# Antibody Fv mutants against a FeoA-like domain

The target is a ferrous iron transporter FeoA-like domain-containing protein from unclassified Candidatus Omnitrophota.

Target sequence: MKKISLVQMKANQRGKIFEIASGSALVARLMSMGIYKGREITKLSHFALRGPVTLKVGRTVMALGHGMASKIIVEIE

Starting Fv, numbered sequentially along each chain: VH: QVQLQESGPGLVKPSETLSLTCTVSGYSITGNADWNWIRQPFGKGLEWMGYITSSGRTIFNPSLKNRVTISRDTSKNQFSLKLSSVTAADTAVYYCARFDLFDTDYYWGQGTTVTVSS VL: DIQMTQSPSSLSASVGDRVTITCRASQDISDILNWYQQKPGKAPKLLIYYADKLQSGVPSRFSGSGSGTDYTFTISSLQPEDIATYFCQQGYSIPETFGGGTKLEIK

Structure prediction before any mutation:
Amino acid sequence: MKKISLVQMKANQRGKIFEIASGSALVARLMSMGIYKGREITKLSHFALRGPVTLKVGRTVMALGHGMASKIIVEIE
Amino acid sequence: QVQLQESGPGLVKPSETLSLTCTVSGYSITGNADWNWIRQPFGKGLEWMGYITSSGRTIFNPSLKNRVTISRDTSKNQFSLKLSSVTAADTAVYYCARFDLFDTDYYWGQGTTVTVSS
Amino acid sequence: DIQMTQSPSSLSASVGDRVTITCRASQDISDILNWYQQKPGKAPKLLIYYADKLQSGVPSRFSGSGSGTDYTFTISSLQPEDIATYFCQQGYSIPETFGGGTKLEIK
């Protein structure tokens, strides 16, 4: 079991959110979007090195800015 | 109705440990919230010290150089702050505060003044 | 740490005036910014969250705007009960940090 940030994940890689290493208000916003500890997600793409990250959460596809994505720690394998 | 009340000594000697307890009523501390300590030196801005989550995990402000411990007693519905090796710079009003992750809002205690003096 | 630079530090205005207070973050905080009102001897009260959303029960004369690093808080028509210190807070990164505050006085 490895722990990496969402920005470090490969395209189409699946994982489970281990931690959101951010302030509490950002944790709350991400939770309202379905992004919380224990949630399974799939990284879909990453536009350029520092661009947005797209991911699938349940049935929803969404994009997160690089800064937010870098704070989401995912457990893979 | 959620209420938070700080308690503890108002005077602490330099180099000793400041110890405060927050008693929570109207909501279980194991509920979906983060339980914070925030302080305000007189005439200055607020400083976030850290929190303990509903599951008991703690997060601290790195600027406090590992002097902070936050713990809880779920049977008494209380959470507590310890700040070691205090100096005059630690004189402040100390607030406990609940951050509700669903409501995205702080519910503050009334605050308690702690003075660090010989 | 993300520094929150708030201006002005103090402000004096008349009842009915439009009041504007600004906060600048040292890096992008993606609208994860709160505005608080603190009256003497009292705990802070949340007025605005996520930069521009009015908290329940807060009068509509209070508003927030901005994005990225630059944020603005406005009182459209100052009332006598608005005498307080106002400050911003970022909840984007640990440690959460606060602006230095703006002490608002009524002429």

All structures and binding outcomes here are computed predictions, not measurements.

## 1. Heavy Arg57Phe + light Glu96Lys

With heavy Arg57Phe + light Glu96Lys in place, the binder is predicted to fall far short of its parent, the starting design. No reliable pose emerges. In the parent, heavy Arg57 only grazes target Glu19, whereas light Glu96 in CDR-L3 rests against target Gly23 and hydrogen-bonds to the backbone and side chain of Ser24. Lysine cannot accept these bonds, making it the likelier cause, although neither mutation is tested alone.

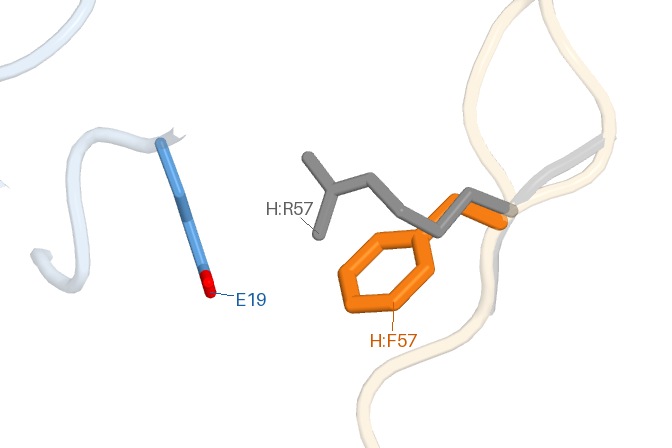
Heavy Arg57Phe near target Glu19, laid onto the parent's pose, with the old side chain gray, the new one orange and target residues blue. Throughout, dashed lines are the polar contacts of just the one model drawn; the discussion ignores those that don't recur across predictions.

## 2. Light Tyr50Leu

Predicted binding for light Tyr50Leu is worse than that of the parent. Tyr50, in CDR-L2, lies against target Ala25 and Arg29 and hydrogen-bonds to the backbone there; leucine merely brushes Arg29. Elsewhere, light Glu96 loses its bond to the target Ser24 side chain, heavy Thr104 leaves target Ala28, and heavy Arg57 gains a salt bridge to target Glu19. The decline may reflect this wider rearrangement.

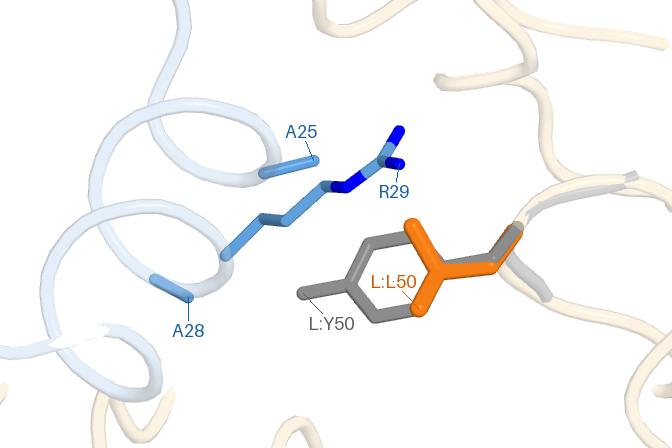
Light Tyr50Leu beside target Ala25, Ala28 and Arg29.

## 3. Light Gly91Pro + Tyr92Trp

Light Gly91Pro + Tyr92Trp lowers modelled binding sharply. The backbone hydrogen bonding of this CDR-L3 stretch shifts from target Ala25 and Leu26 with Gly91 to Ser24 and Ala25 with proline. Trp92 keeps the backbone bond to target Gly23 and adds Gly67 and Met68 to its packing against Leu26 and Lys71, but lacks the tyrosine's bond to the Met68 backbone. Heavy Thr104 also leaves target Ala28. Broader packing apparently cannot make up for altered hydrogen bonding.

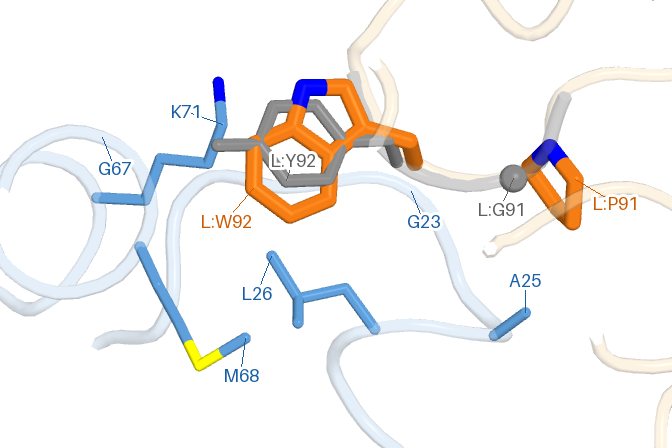
Light Gly91Pro + Tyr92Trp with target Gly23, Ala25, Leu26, Gly67, Met68 and Lys71.

## 4. Light Ile32Leu + Gly91Leu

Carrying light Ile32Leu + Gly91Leu, the binder is expected to bind far worse than the parent. Its placement on the target is uncertain. In the parent, Ile32 in CDR-L1 sits against target Ala25, Leu26 and Arg29, near the start of the helix that Gly91 meets backbone to backbone. Either a reshaped side chain at 32 or added bulk at 91 could spoil this close fit.

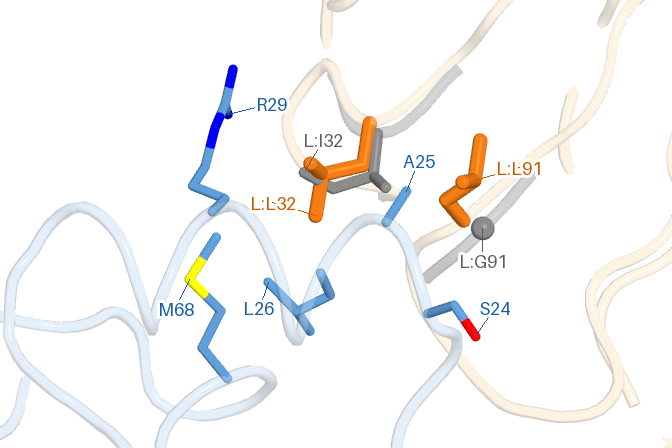
Light Ile32Leu + Gly91Leu, laid onto the parent's pose, with target Ser24, Ala25, Leu26, Arg29 and Met68.

## 5. Heavy Leu101Ile + light Ile32Leu

Heavy Leu101Ile + light Ile32Leu yields a binder predicted to grip the target far less firmly than the parent. Again there is no dependable pose. Heavy Leu101, in CDR-H3, normally touches target Met31. Both swaps preserve hydrophobicity and move a branch point, which suggests that shape matters. Light Ile32Leu is shared with the previous mutant and is a suspect, but is not isolated.

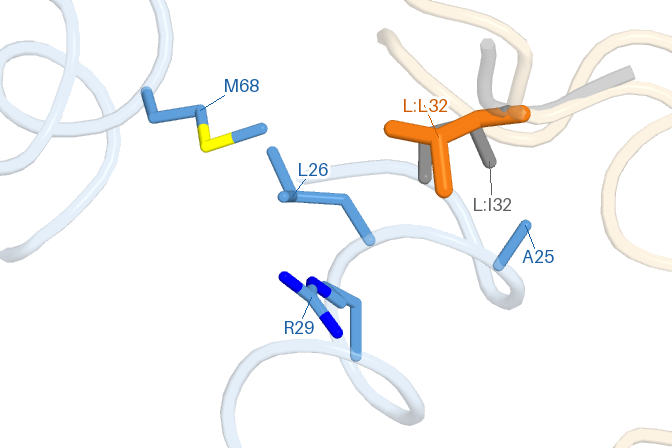
Light Ile32Leu with target Ala25, Leu26, Arg29 and Met68.

## 6. Heavy Asp34Gln + Tyr51Asn

With heavy Asp34Gln + Tyr51Asn in place, the binder outperforms the parent in the prediction. Gln34, in CDR-H1, retains the aspartate's hydrogen bond to target Ser24 without its charge. In CDR-H2, Tyr51 skims target Ser22 and Ser24, and the smaller asparagine skims only Ser24. Heavy Leu101 now reaches target Val27 and Ala28, and heavy Arg57 forms a salt bridge with Glu19, while heavy Thr104 loses its packing on Ala28. The pair may let the heavy chain settle more snugly, and this mutant becomes the parent.

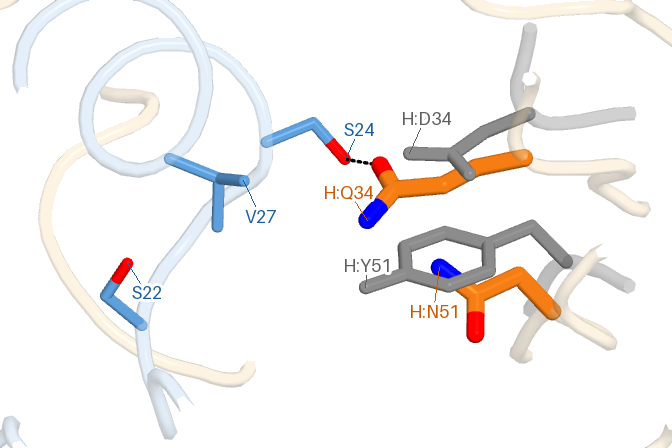
Heavy Asp34Gln + Tyr51Asn with target Ser22, Ser24 and Val27.

## 7. Heavy Ile59Phe

Predicted binding for heavy Ile59Phe is better than that of the parent. Ile59, in CDR-H2, makes no lasting contact, whereas the longer aromatic side chain reaches target Glu19 and Ala21, where a strand runs into a loop. Heavy Gln34 also gains packing against target Ser24. Covering this extra surface plausibly explains the improvement, and Phe59 is carried forward.

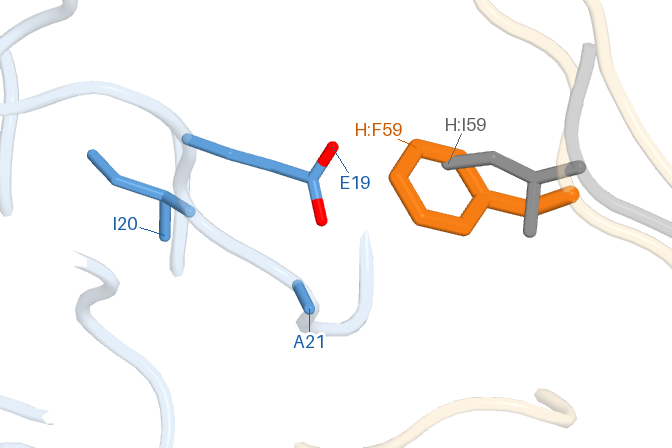
Heavy Ile59Phe beside target Glu19, Ile20 and Ala21.

## 8. Light Ser93Gly

Light Ser93Gly leaves modelled binding about level. The CDR-L3 serine hydrogen-bonds to target Lys71, while glycine has only glancing contact with Ser22, Gly23 and Lys71. That bond appears dispensable, perhaps because water solvates the lysine about as well. The parent keeps Ser93.

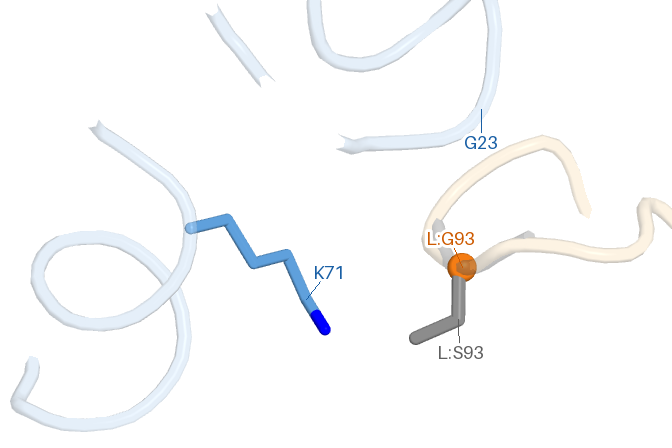
Light Ser93Gly near target Gly23 and Lys71.

## 9. Heavy Leu101Met + light Tyr50Trp

Carrying heavy Leu101Met + light Tyr50Trp, the binder is expected to bind worse than the parent. Met101 covers the same target residues as leucine: Val27, Ala28 and Met31. Trp50 keeps a bond to the target Ala25 backbone, loses that to Arg29, and packs against Ala28 and Arg29 instead of Ala25 and Arg29. Heavy Thr104 regains target Ala28. These modest shifts do not clearly explain the decline, and neither mutation is kept.

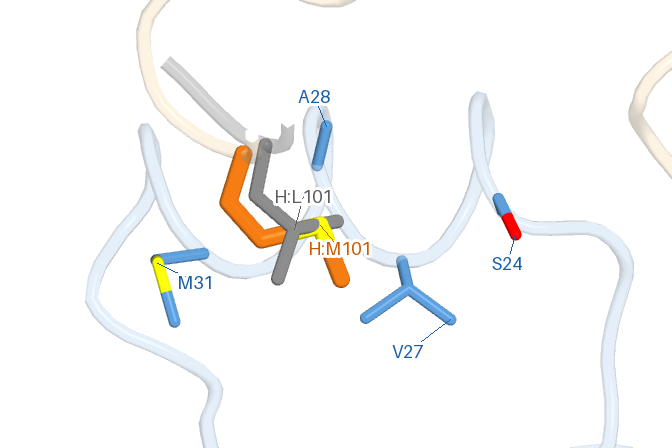
Heavy Leu101Met with target Ser24, Val27, Ala28 and Met31.

## 10. Heavy Tyr106Phe + light Tyr50Arg

Heavy Tyr106Phe + light Tyr50Arg yields a binder predicted to grip the target about as firmly as the parent. Heavy position 106, in CDR-H3, loses only a faint contact with target Ser24. Light Arg50, however, gives up the tyrosine's bonds and packing and puts a positive charge near target Arg29. The contacts do not account for this tolerance, and the parent is unchanged.

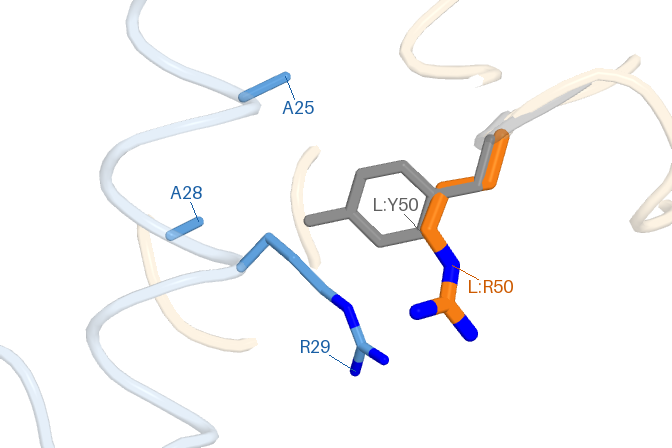
Light Tyr50Arg beside target Ala25, Ala28 and Arg29.

## 11. Light Gly91Arg

With light Gly91Arg in place, the binder is predicted to underperform the parent by a wide margin. No credible pose is found. This mutation stands alone, so the loss belongs to position 91. Glycine probably allows the loop close enough to bond to the backbone of target Ala25 and Leu26, leaving no room for a side chain. That reading also fits the proline and leucine mutants.

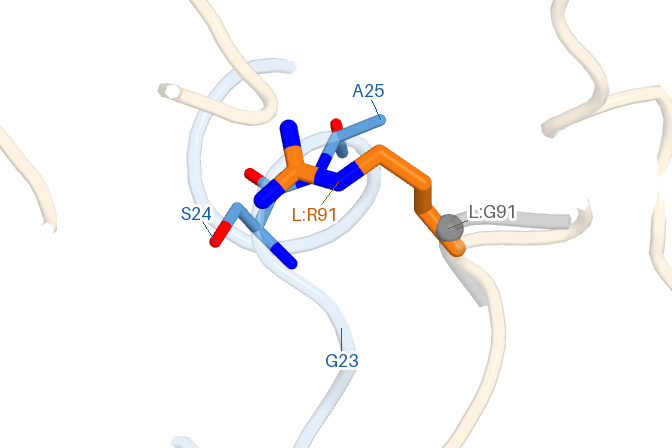
Light Gly91Arg, laid onto the parent's pose, with target Gly23, Ser24 and Ala25.

## 12. Heavy Phe99Asp + Tyr106Trp

Predicted binding for heavy Phe99Asp + Tyr106Trp is far worse than that of the parent. The complex cannot be modelled with confidence. Phe99, in CDR-H3, ordinarily lies against target Ser24 and Ala25, while Tyr106 hardly reaches Ser24. Replacing a packing ring with a small charged group is a plausible cause, though the bulkier tryptophan may contribute.

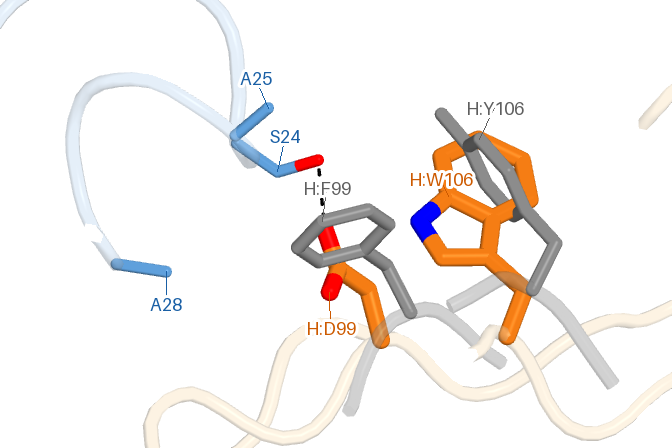
Heavy Phe99Asp + Tyr106Trp with target Ser24, Ala25 and Ala28.

## 13. Heavy Asn36Val + light Tyr50His

Heavy Asn36Val + light Tyr50His holds modelled binding roughly steady. Heavy position 36, in CDR-H1, loses a marginal contact with target Ser24, and light His50 keeps none of the tyrosine's stable contacts with Ala25 and Arg29. Heavy Arg57 gains packing against target Glu19. As with the arginine mutant, the Tyr50 contacts seem less essential than they look. Neither mutation is adopted.

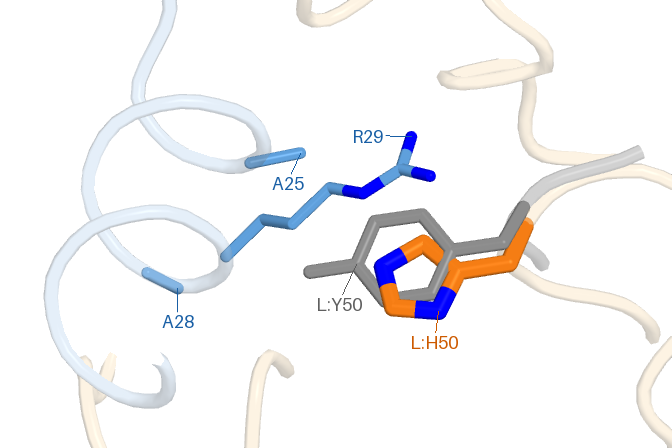
Light Tyr50His beside target Ala25, Ala28 and Arg29.

## 14. Heavy Thr104Val + light Ser30Glu

Carrying heavy Thr104Val + light Ser30Glu, the binder is expected to bind better than the parent. Light Glu30, in CDR-L1, preserves the backbone hydrogen bond to target Arg29, and its longer side chain adds packing against Met68. In CDR-H3, heavy Thr104 grazes target Ala28, and valine grazes Ala25 as well. The added packing or the less polar residue beside these alanines could each help. Both mutations enter the parent.

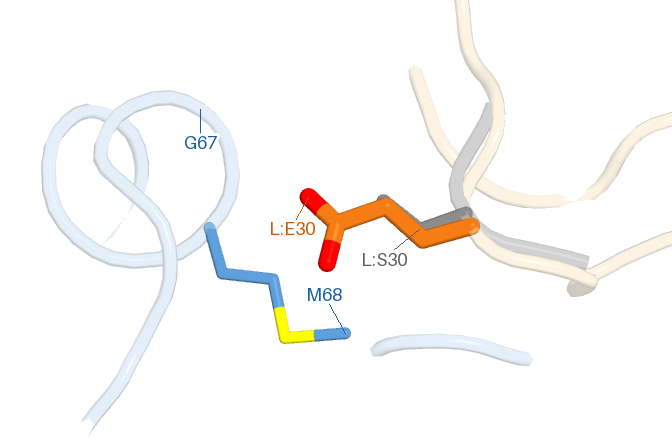
Light Ser30Glu near target Gly67 and Met68.

## 15. Heavy Val104Thr + light Glu96Asp

Heavy Val104Thr + light Glu96Asp yields a binder predicted to grip the target less firmly than the parent. The restored threonine makes no stable contact. Asp96 still hydrogen-bonds to target Ser24 but no longer lies against Gly23. Heavy Phe59, Phe99 and Leu101 lose target Ala21, Ala25 and Val27, respectively, although heavy Gln34 and light Ile32 gain contacts. The shorter acid may hold Ser24 at the cost of the surrounding fit, but the reversion could also matter. The parent is retained.

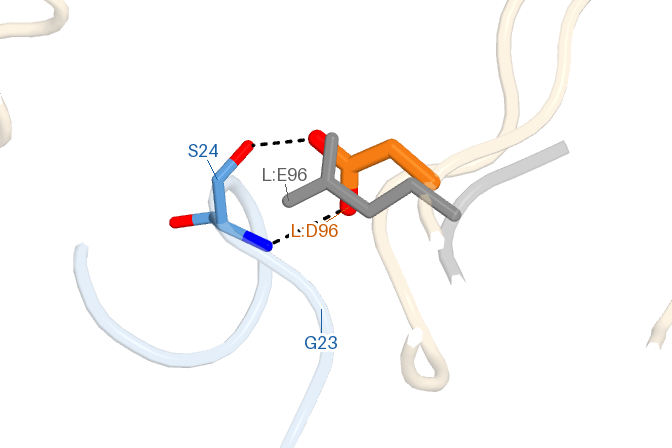
Light Glu96Asp with target Gly23 and Ser24.

## 16. Heavy Gln34Val + light Gly91Tyr

With heavy Gln34Val + light Gly91Tyr in place, the binder is predicted to fall well behind the parent. It has no trustworthy pose. In the parent, Gln34 rests against target Ser24 and Gly91 bonds to the backbone just beyond it. Crowding at light position 91 would be enough to explain the result, so little can be inferred about heavy Val34.

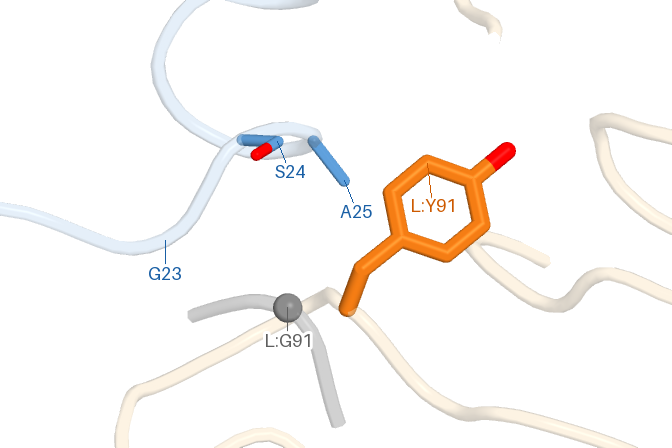
Light Gly91Tyr with target Gly23, Ser24 and Ala25.

## 17. Heavy Phe59Tyr + Phe99Ser

Predicted binding for heavy Phe59Tyr + Phe99Ser is worse than that of the parent. Tyr59 keeps the contact with target Ala21 and both packs against and hydrogen-bonds to Glu19. Ser99 only brushes target Ser24, where phenylalanine covers Ser24 and Ala25, and heavy Leu101 loses Ala28. Lost packing on the helix probably outweighs the new bond, consistent with the aspartate mutant. Neither mutation is kept.

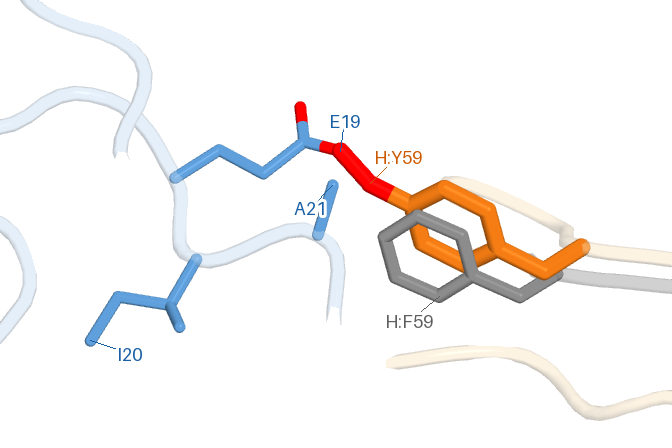
Heavy Phe59Tyr beside target Glu19, Ile20 and Ala21.

## 18. Light Tyr50Met + Ile94Met

Light Tyr50Met + Ile94Met causes a steep drop in modelled binding. Met94, in CDR-L3, touches target Ala21 and Ser22 as isoleucine does, while Met50 retains only packing against Arg29. Light Glu30 and Ile32 lose their hold on target Arg29 and heavy Phe59 leaves Ala21, though heavy Val104 gains packing on Ala28. The damage may lie in this wider loosening, which cannot be assigned to either mutation.

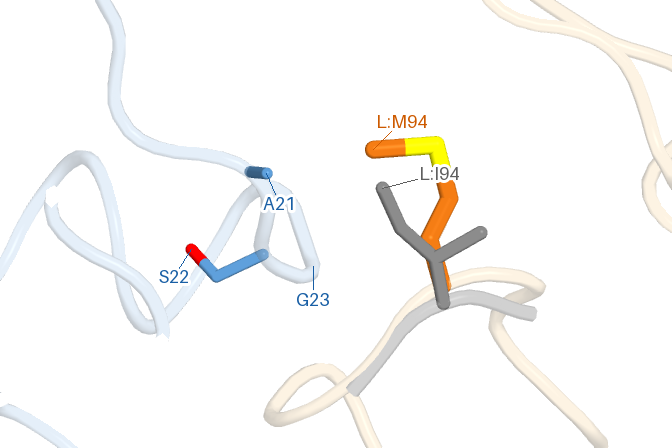
Light Ile94Met with target Ala21, Ser22 and Gly23.

## Final design and target preferences

The best design is mutant 14, which carries heavy Asp34Gln + Tyr51Asn + Ile59Phe + Thr104Val and light Ser30Glu. It is predicted to bind far better than the starting design, with a confidently modelled interface.

Final sequence: VH: QVQLQESGPGLVKPSETLSLTCTVSGYSITGNAQWNWIRQPFGKGLEWMGNITSSGRTFFNPSLKNRVTISRDTSKNQFSLKLSSVTAADTAVYYCARFDLFDVDYYWGQGTTVTVSS VL: DIQMTQSPSSLSASVGDRVTITCRASQDIEDILNWYQQKPGKAPKLLIYYADKLQSGVPSRFSGSGSGTDYTFTISSLQPEDIATYFCQQGYSIPETFGGGTKLEIK

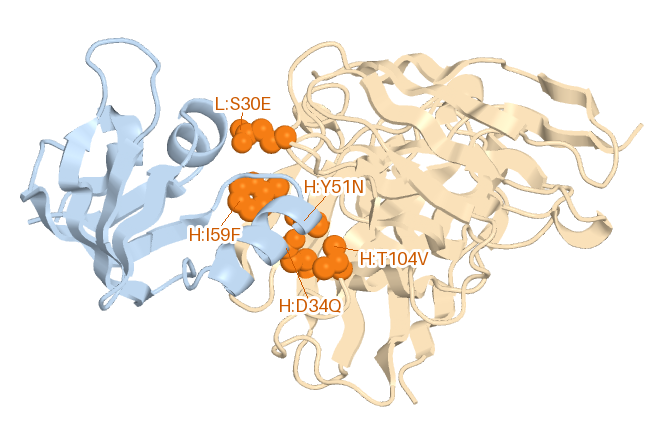
The final complex, with the target pale blue, the binder pale orange and side chains that differ from the start as orange spheres.

The predictions favor a close fit around target Gly23 to Leu26, where a loop enters a helix. This calls for glycine at light 91, the clearest requirement, with light Tyr92 bonding to the target backbone and light Glu96 accepting hydrogen bonds from target Ser24. Along the helix, the favored side chains are hydrophobic and specifically shaped: light Ile32, heavy Phe99 and heavy Leu101, although the evidence for each comes from paired mutations.

At the edges, the predictions favor an aromatic ring at heavy 59 against target Ala21, the only improvement traced to a single mutation, beside the salt bridge from heavy Arg57 to target Glu19. Heavy Gln34 with Asn51, and heavy Val104 with light Glu30, help as pairs. The light Ser93 hydrogen bond appears optional. Light 50 is ambiguous: mutants with arginine or histidine hold level, while those with leucine, methionine or tryptophan decline, so tyrosine remains a reasonable choice.

The predictions argue most firmly against adding a side chain at light 91. More tentatively, they disfavor reversing the charge or shortening the acid at light 96, placing leucine at light 32, and putting small polar residues at heavy 99.